Client: The target's only tryptophan lies on a strand at the site we are discussing. The protein is a D-2-hydroxyacid dehydrogenase from Myxococcota, possibly just one domain of it.

The target sequence is: MRILVIARSRDPHRQAEALRAGLGLTLRGATVEVVVDEPLLTPLAVRSAETLRAFGHIVGAAELAAALERADVVEVWT

The starting design, an 86-residue minibinder, is: QSISELLERLFEAMKKIYGMSKDDVKNFYKLFKFLFEKNGDDPEDVVSEVISTLSYYASHGGSSSSVSPEDKKEIREILEEIIEEA

Co-folded model of the target and the binder:
Amino acid sequence: MRILVIARSRDPHRQAEALRAGLGLTLRGATVEVVVDEPLLTPLAVRSAETLRAFGHIVGAAELAAALERADVVEVWT
Amino acid sequence: QSISELLERLFEAMKKIYGMSKDDVKNFYKLFKFLFEKNGDDPEDVVSEVISTLSYYASHGGSSSSVSPEDKKEIREILEEIIEEA
């Protein structure tokens, strides 16, 4: 299962929570892609993004249309 | 207490509290080890970060309100013991 997390909030806590939500989904065995707006606003957001990438998940300002086509499930964090 | 015994305690606690399968607990432990290796100078922050991540494991499949502060403390204590044995 491929899950897309759209996390374009500019609130530092919301951004970090969305990235951690992506990490939580990986614990269930999901493949995760997180679309974020740059820059990452907190050290926790940076660490969460690096962790997701280290485990083979996609994090970045990817083109949303392509990400939507890859996804089985979409979650929006505002 | 040995690392092997602590890992068994962790598995039983995670299964009881979060309903995790054995594979899910293995995924969790890999995440914990990775974060500890990256931020070992601040082990309290690592433990807090992984416990916070567990909220998102629980809420995605249902309500996270069933996990009490006492349950989170149990997990925290096991992880802290694992750090001491590492």

How do they meet?

Consultant: All structures and binding effects here are computed, not measured. The binder's second helix lies against the target's Leu27, Arg47, Thr51, Ala54 and Phe55. Its third helix reaches a largely helical stretch from Glu17 to Arg28, along with Leu44, Arg47 and the strand residues Glu75 and Trp77. Each mutant alters the binder and is compared with the reference, the best design so far.

Client: Does the Ser52Gly mutant hold the target more tightly?

Consultant: Yes, by prediction. Ser52, in the third helix, hydrogen-bonds to the target's Arg20, which glycine only grazes. However, binder Thr53 now rests against Arg20, Leu31 meets target Leu23, and Tyr56 hydrogen-bonds to target Glu17. Removing the side chain may let the helix settle better. This mutant becomes the reference.

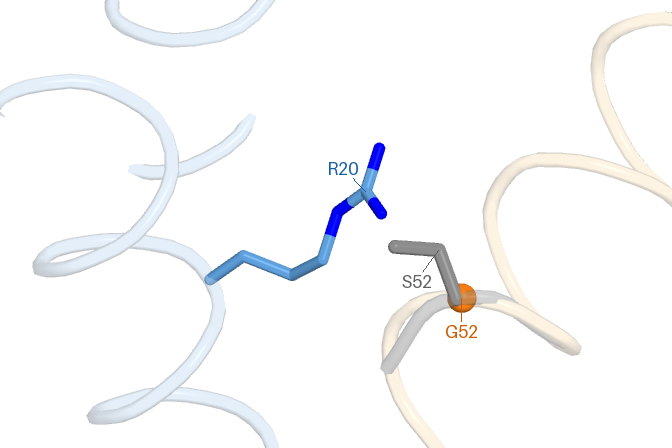
Ser52Gly beside Arg20, with the old side chain gray, the new one orange and target residues blue. The close-ups each come from a single predicted structure, whose polar contacts are dashed; the discussion ignores those that don't recur across predictions.

Client: If the binder carried Tyr57Phe, would binding get stronger?

Consultant: No, it is predicted to weaken. Both rings, on the third helix, lie against the target's Leu27 and Arg28, and the backbone hydrogen bond to Arg28 remains. The hydroxyl seems to matter, though the contacts don't show why.

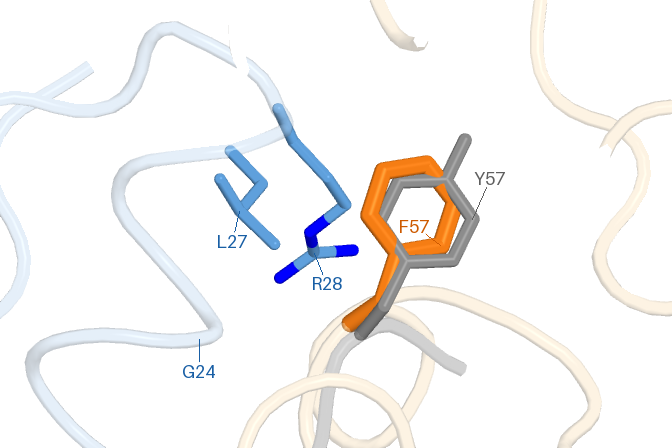
Tyr57Phe with the target's Gly24, Leu27 and Arg28.

Client: Would Tyr57Asp bind more weakly than the reference, or more strongly?

Consultant: More weakly, the prediction says. Aspartate might seem a partner for the target's Arg28, but it makes no lasting contact, giving up tyrosine's packing and backbone hydrogen bond. Binder Tyr18 and Asp24 pick up contacts with Arg28, apparently without making up the loss.

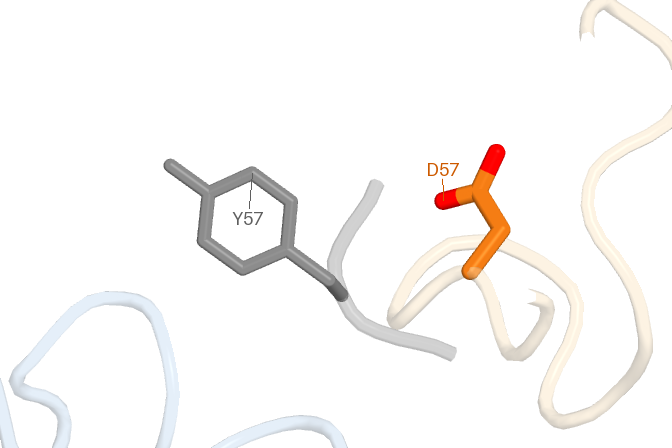
Tyr57Asp, with the old binder laid onto the new pose and no target residue near enough to draw.

Client: Summarise what Asp24Glu/Thr53Ile does to binding.

Consultant: It enhances predicted binding. In the second helix, Asp24 only brushes the target's Leu27 and Arg28, while the longer glutamate lies against Arg28. Thr53 touches target Arg20 and Leu23; isoleucine keeps just Leu23, and binder Leu31 loses its contact there. Extra reach or a greasier partner for Leu23 could each help, so neither gets sole credit. Both enter the reference.

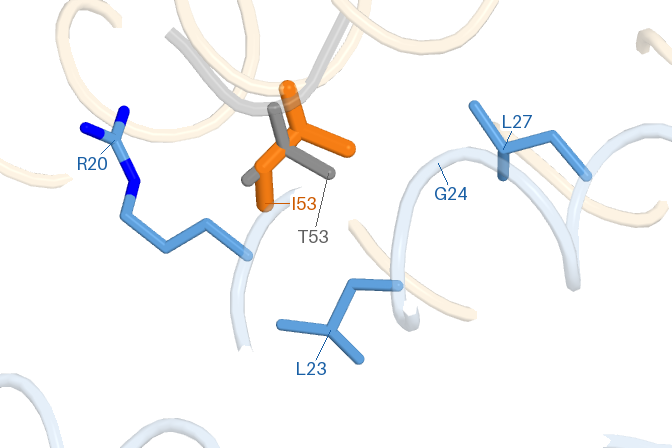
Thr53Ile with the target's Arg20, Leu23, Gly24 and Leu27.

Client: Would Phe34Gln disrupt binding?

Consultant: Yes, modelled binding suffers. From the second helix, Phe34 covers the target's Thr51, Ala54 and Phe55, whereas glutamine retains only Phe55. A polar amide is probably a poor substitute for a ring on this largely nonpolar patch.

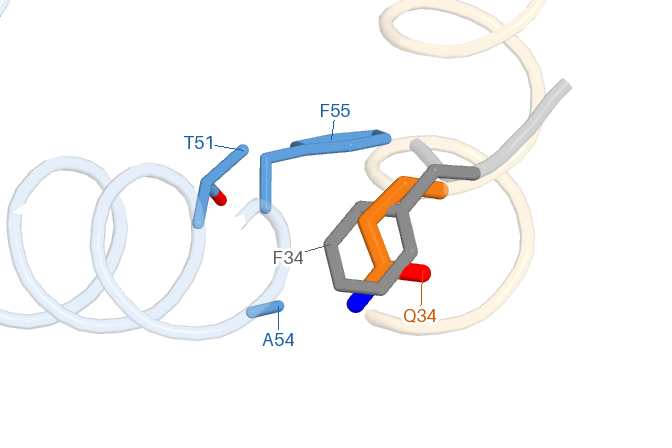
Phe34Gln with the target's Thr51, Ala54 and Phe55.

Client: Tyr57Trp would impair recognition of the target. True?

Consultant: True, as predicted. Tryptophan keeps the contacts with target Leu27 and Arg28, backbone hydrogen bond included, so these don't explain the drop. With smaller and larger rings both falling short, I infer that tyrosine's particular shape and hydroxyl suit the spot.

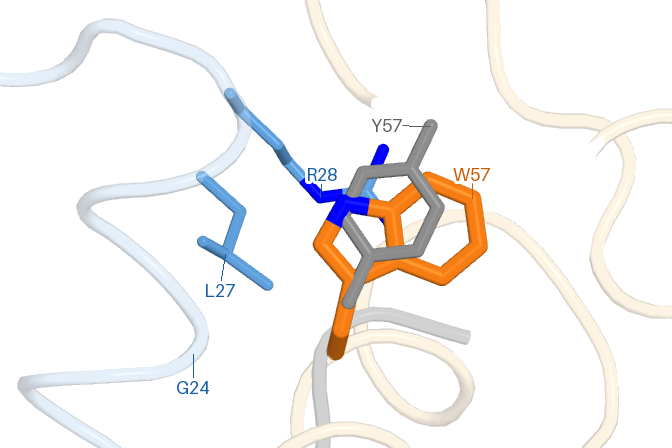
Tyr57Trp with the target's Gly24, Leu27 and Arg28.

Client: Does Ile53Met tighten the binder's grip?

Consultant: No, the predicted grip loosens greatly. Methionine keeps the target's Leu23 and adds Arg20, while binder Leu31 gains target Phe55, so lost contacts aren't the explanation. Perhaps a compact, branched residue fits better than a long, flexible one.

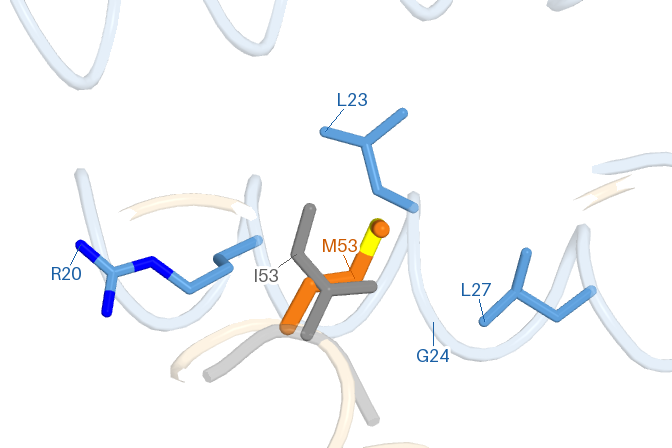
Ile53Met with the target's Arg20, Leu23, Gly24 and Leu27.

Client: With Lys38Ile, would binding get stronger?

Consultant: No, it is expected to stay about the same. Lys38, in the second helix, has no persistent partner, and isoleucine leans on the target's Arg47. That added contact brings no evident benefit, so lysine stays.

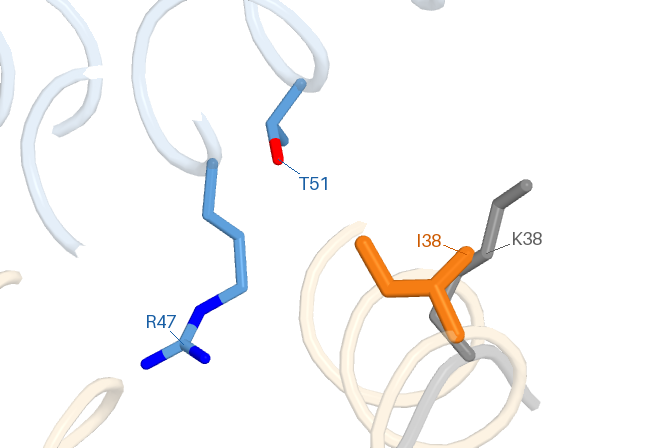
Lys38Ile with the target's Arg47 and Thr51.

Client: Is Asn39Thr weaker or stronger than the reference?

Consultant: Probably neither; the predictions are roughly equal. Both small polar residues only skim the target's Arg47 from the loop after the second helix, so little changes. The reference keeps asparagine.

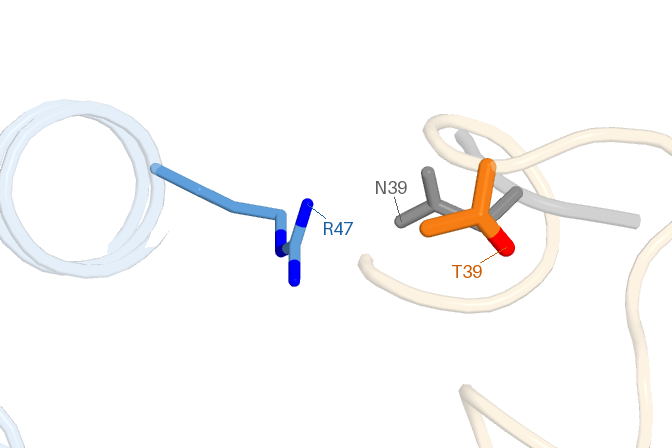
Asn39Thr beside the target's Arg47.

Client: What is the consequence of Glu49Asp for binding?

Consultant: A large predicted enhancement. Glu49, in the third helix, forms a salt bridge with the target's Arg47. Aspartate keeps it and adds both a salt bridge and a backbone hydrogen bond to target Arg20. The shorter side chain seems to hold its charge where both arginines can use it. This is the new reference.

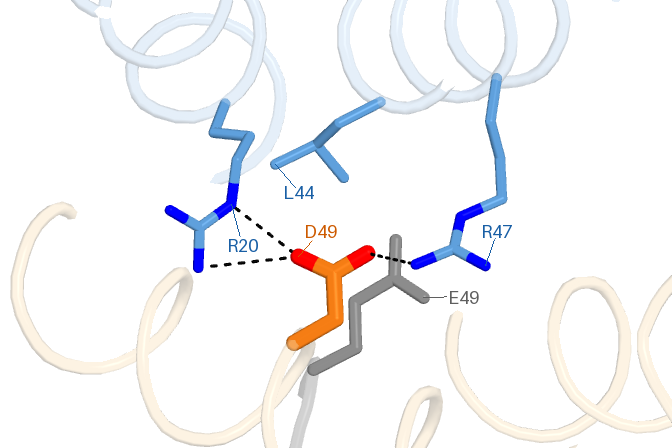
Glu49Asp with the target's Arg20, Leu44 and Arg47.

Client: Would Met20Phe disrupt binding?

Consultant: Yes, severely, in the prediction. Binder Met20, in the loop before the second helix, hardly reaches the target's Leu27. Phenylalanine presses against it, but binder Leu31 loses that leucine. Binder Tyr57 trades its backbone hydrogen bond to target Arg28 for another hydrogen bond and meets Gly24, while Glu24 gains a salt bridge to Arg28. The ring may be crowding out a better arrangement.

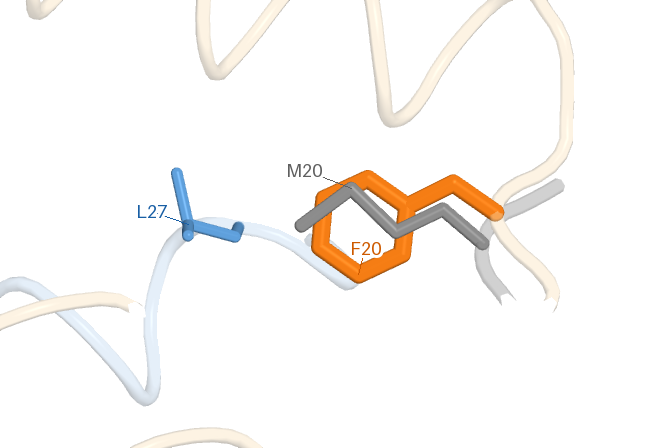
Met20Phe beside the target's Leu27.

Client: Is it true that Ile51Leu/Tyr56Asp would impair recognition?

Consultant: It is, by prediction. Binder position 51, in the third helix, stays off the target either way. Tyr56 hydrogen-bonds to target Glu17 and lies across Glu17, Arg20, Ala21 and Trp77. Aspartate makes a salt bridge to Arg20, and touches Ala21 and hydrogen-bonds to its backbone, but abandons Glu17 and Trp77. Binder Leu35 and Asp45 also let go of target Arg47.

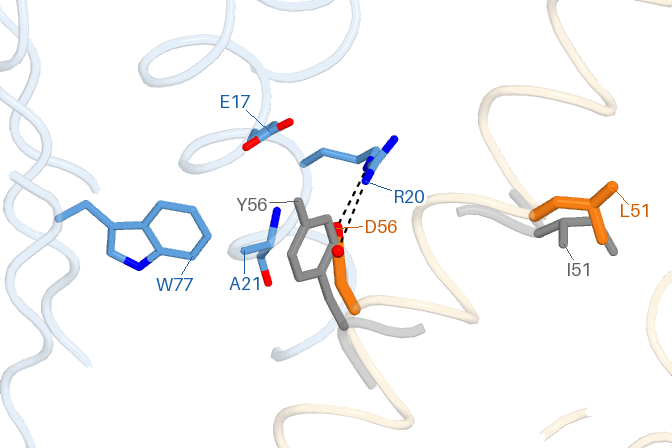
Ile51Leu/Tyr56Asp with the target's Glu17, Arg20, Ala21 and Trp77.

Client: Does Tyr56Asp alone hold on more tightly?

Consultant: No, its modelled hold loosens too, so the loss doesn't require Ile51Leu. The contacts shift just as before: in both mutants binder Asp49 also loses its backbone hydrogen bond to target Arg20, while Leu31 and Ile53 gain nonpolar contacts. A new salt bridge apparently cannot replace the broad ring, and an acid near target Glu17 may be unwelcome.

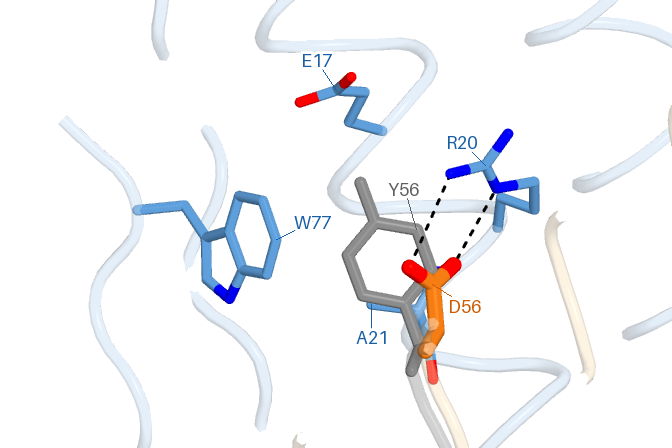
Tyr56Asp with the target's Glu17, Arg20, Ala21 and Trp77.

Client: If the binder carried Phe34Gln/Tyr56Asp, would binding strengthen?

Consultant: No, it is computed to weaken. Gln34 reaches the target's Ala54 and Phe55 but misses Thr51, and Asp56 again gives up Glu17 and Trp77. As Asp56 pairs with target Arg20, binder Asp49 loses its bonds to it, suggesting that the acids compete.

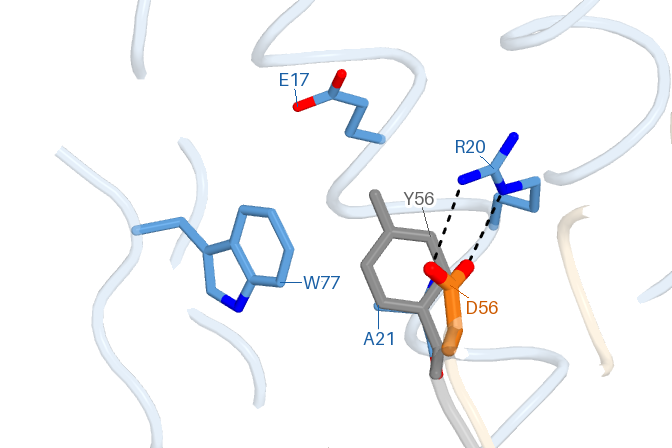
Tyr56Asp with the target's Glu17, Arg20, Ala21 and Trp77.

Client: Would Leu31Val/Phe34Gln bind more weakly or more strongly?

Consultant: Far more weakly, by prediction. Leu31, in the second helix, sits against the target's Leu27, while valine only grazes Leu27, Thr51 and Phe55. Gln34 here keeps all of phenylalanine's partners. Elsewhere, binder Glu24 leaves target Arg28, Asp45 loses its bridge to Arg47, and Asp49 its backbone bond to Arg20. This pair alone can't apportion the damage.

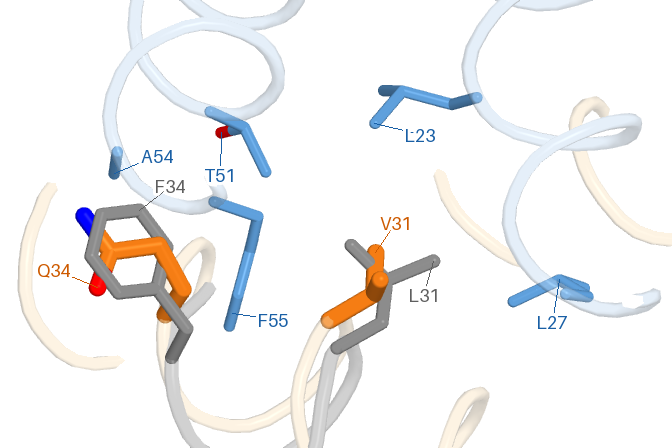
Leu31Val/Phe34Gln with the target's Leu23, Leu27, Thr51, Ala54 and Phe55.

Client: Sum up the effect of Lys16Arg.

Consultant: Predicted binding is essentially unaltered. Neither residue engages the target from this position in the first helix, and the charge is conserved. Lysine remains.

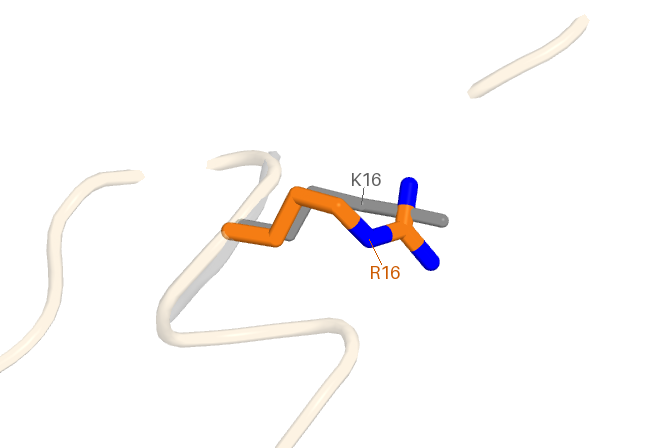
Lys16Arg, with no target residue near enough to draw.

Client: Would Asn39Ser/Gly52Ala disrupt binding?

Consultant: Yes, the predicted loss is large. In the present reference Asn39 touches and hydrogen-bonds to the target's Arg47, which serine fails to engage. Alanine meets target Arg20 where glycine leaves room. Binder Asp45 loses its bridge to Arg47, and Asp49 its backbone bond to Arg20. Either mutation could be unsettling the network around these arginines.

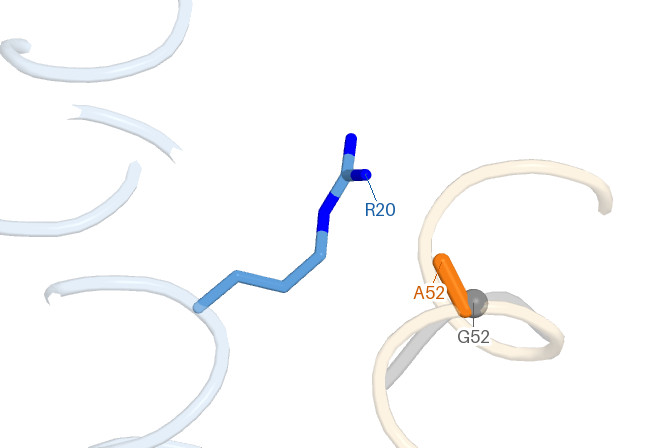
Gly52Ala beside the target's Arg20.

Client: Leu31Val by itself would impair recognition. True?

Consultant: True, and heavily so in the prediction. Valine again makes only glancing contact with the target's Leu27, Thr51 and Phe55, with nothing else shifting. It seems too short to replace leucine against Leu27, and its branching suits a helix less well. It could account for much of the loss with Leu31Val/Phe34Gln.

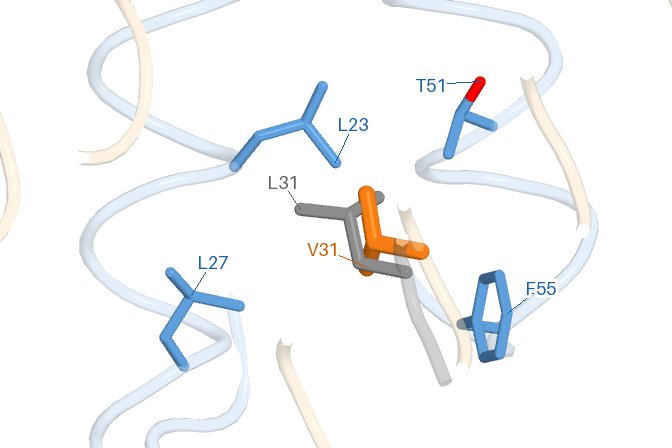
Leu31Val with the target's Leu23, Leu27, Thr51 and Phe55.

Client: Does Phe34Gln/Tyr57Phe grip the target more tightly?

Consultant: No, its predicted grip is much looser. Gln34 keeps only the target's Phe55, Phe57 preserves tyrosine's contacts with Leu27 and Arg28, and binder Glu24 swaps packing against Arg28 for a salt bridge. Each mutation was unfavorable alone in an earlier reference, so their costs plausibly add up.

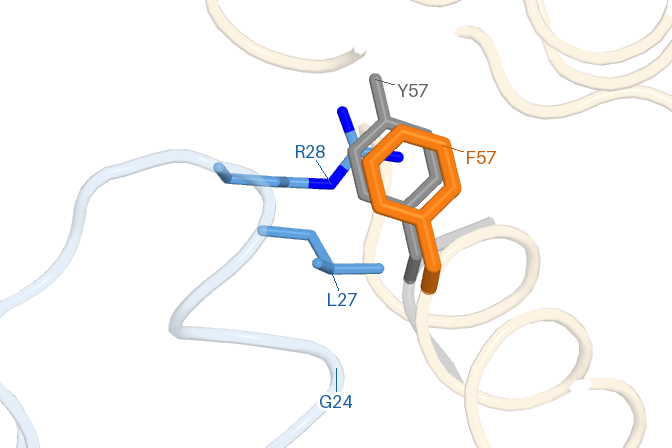
Tyr57Phe with the target's Gly24, Leu27 and Arg28.

Client: Which design is best overall?

Consultant: The one carrying Asp24Glu/Glu49Asp/Ser52Gly/Thr53Ile. It is predicted to bind far better than the start, with a confidently modelled interface.

Its sequence is: QSISELLERLFEAMKKIYGMSKDEVKNFYKLFKFLFEKNGDDPEDVVSDVIGILSYYASHGGSSSSVSPEDKKEIREILEEIIEEA

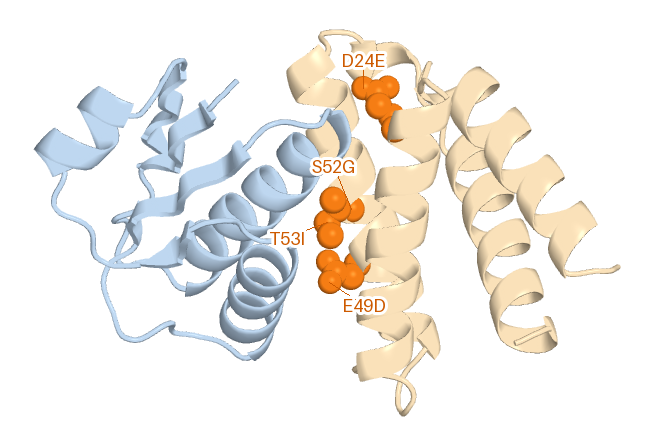
The whole final complex, with the target pale blue, the binder pale orange and side chains that differ from the start as orange spheres.

Client: So what does this target want from a binder?

Consultant: The predictions favor a short acid at binder position 49, bridging the target's Arg20 and Arg47, with Asp45 and Asn39 also holding Arg47 and glycine leaving room at 52. For the target's nonpolar surface, they favor binder Leu31 against Leu27, Phe34 over Thr51, Ala54 and Phe55, and Ile53 against Leu23, though isoleucine's gain came together with Glu24 reaching Arg28. They favor tyrosine at 56, spanning target Glu17 to Trp77, and at 57, against Leu27 and Arg28. Binder Asn27 and Phe28 also meet Leu27, Lys30 meets Phe55, and His60 meets Leu25 and Glu75, but these go untested.

The predictions argue against swapping the interface rings for polar or acidic residues, using phenylalanine or tryptophan at 57, shortening Leu31, or placing methionine at 53 or phenylalanine at 20. They favor a side chain that fits over one that merely adds contacts.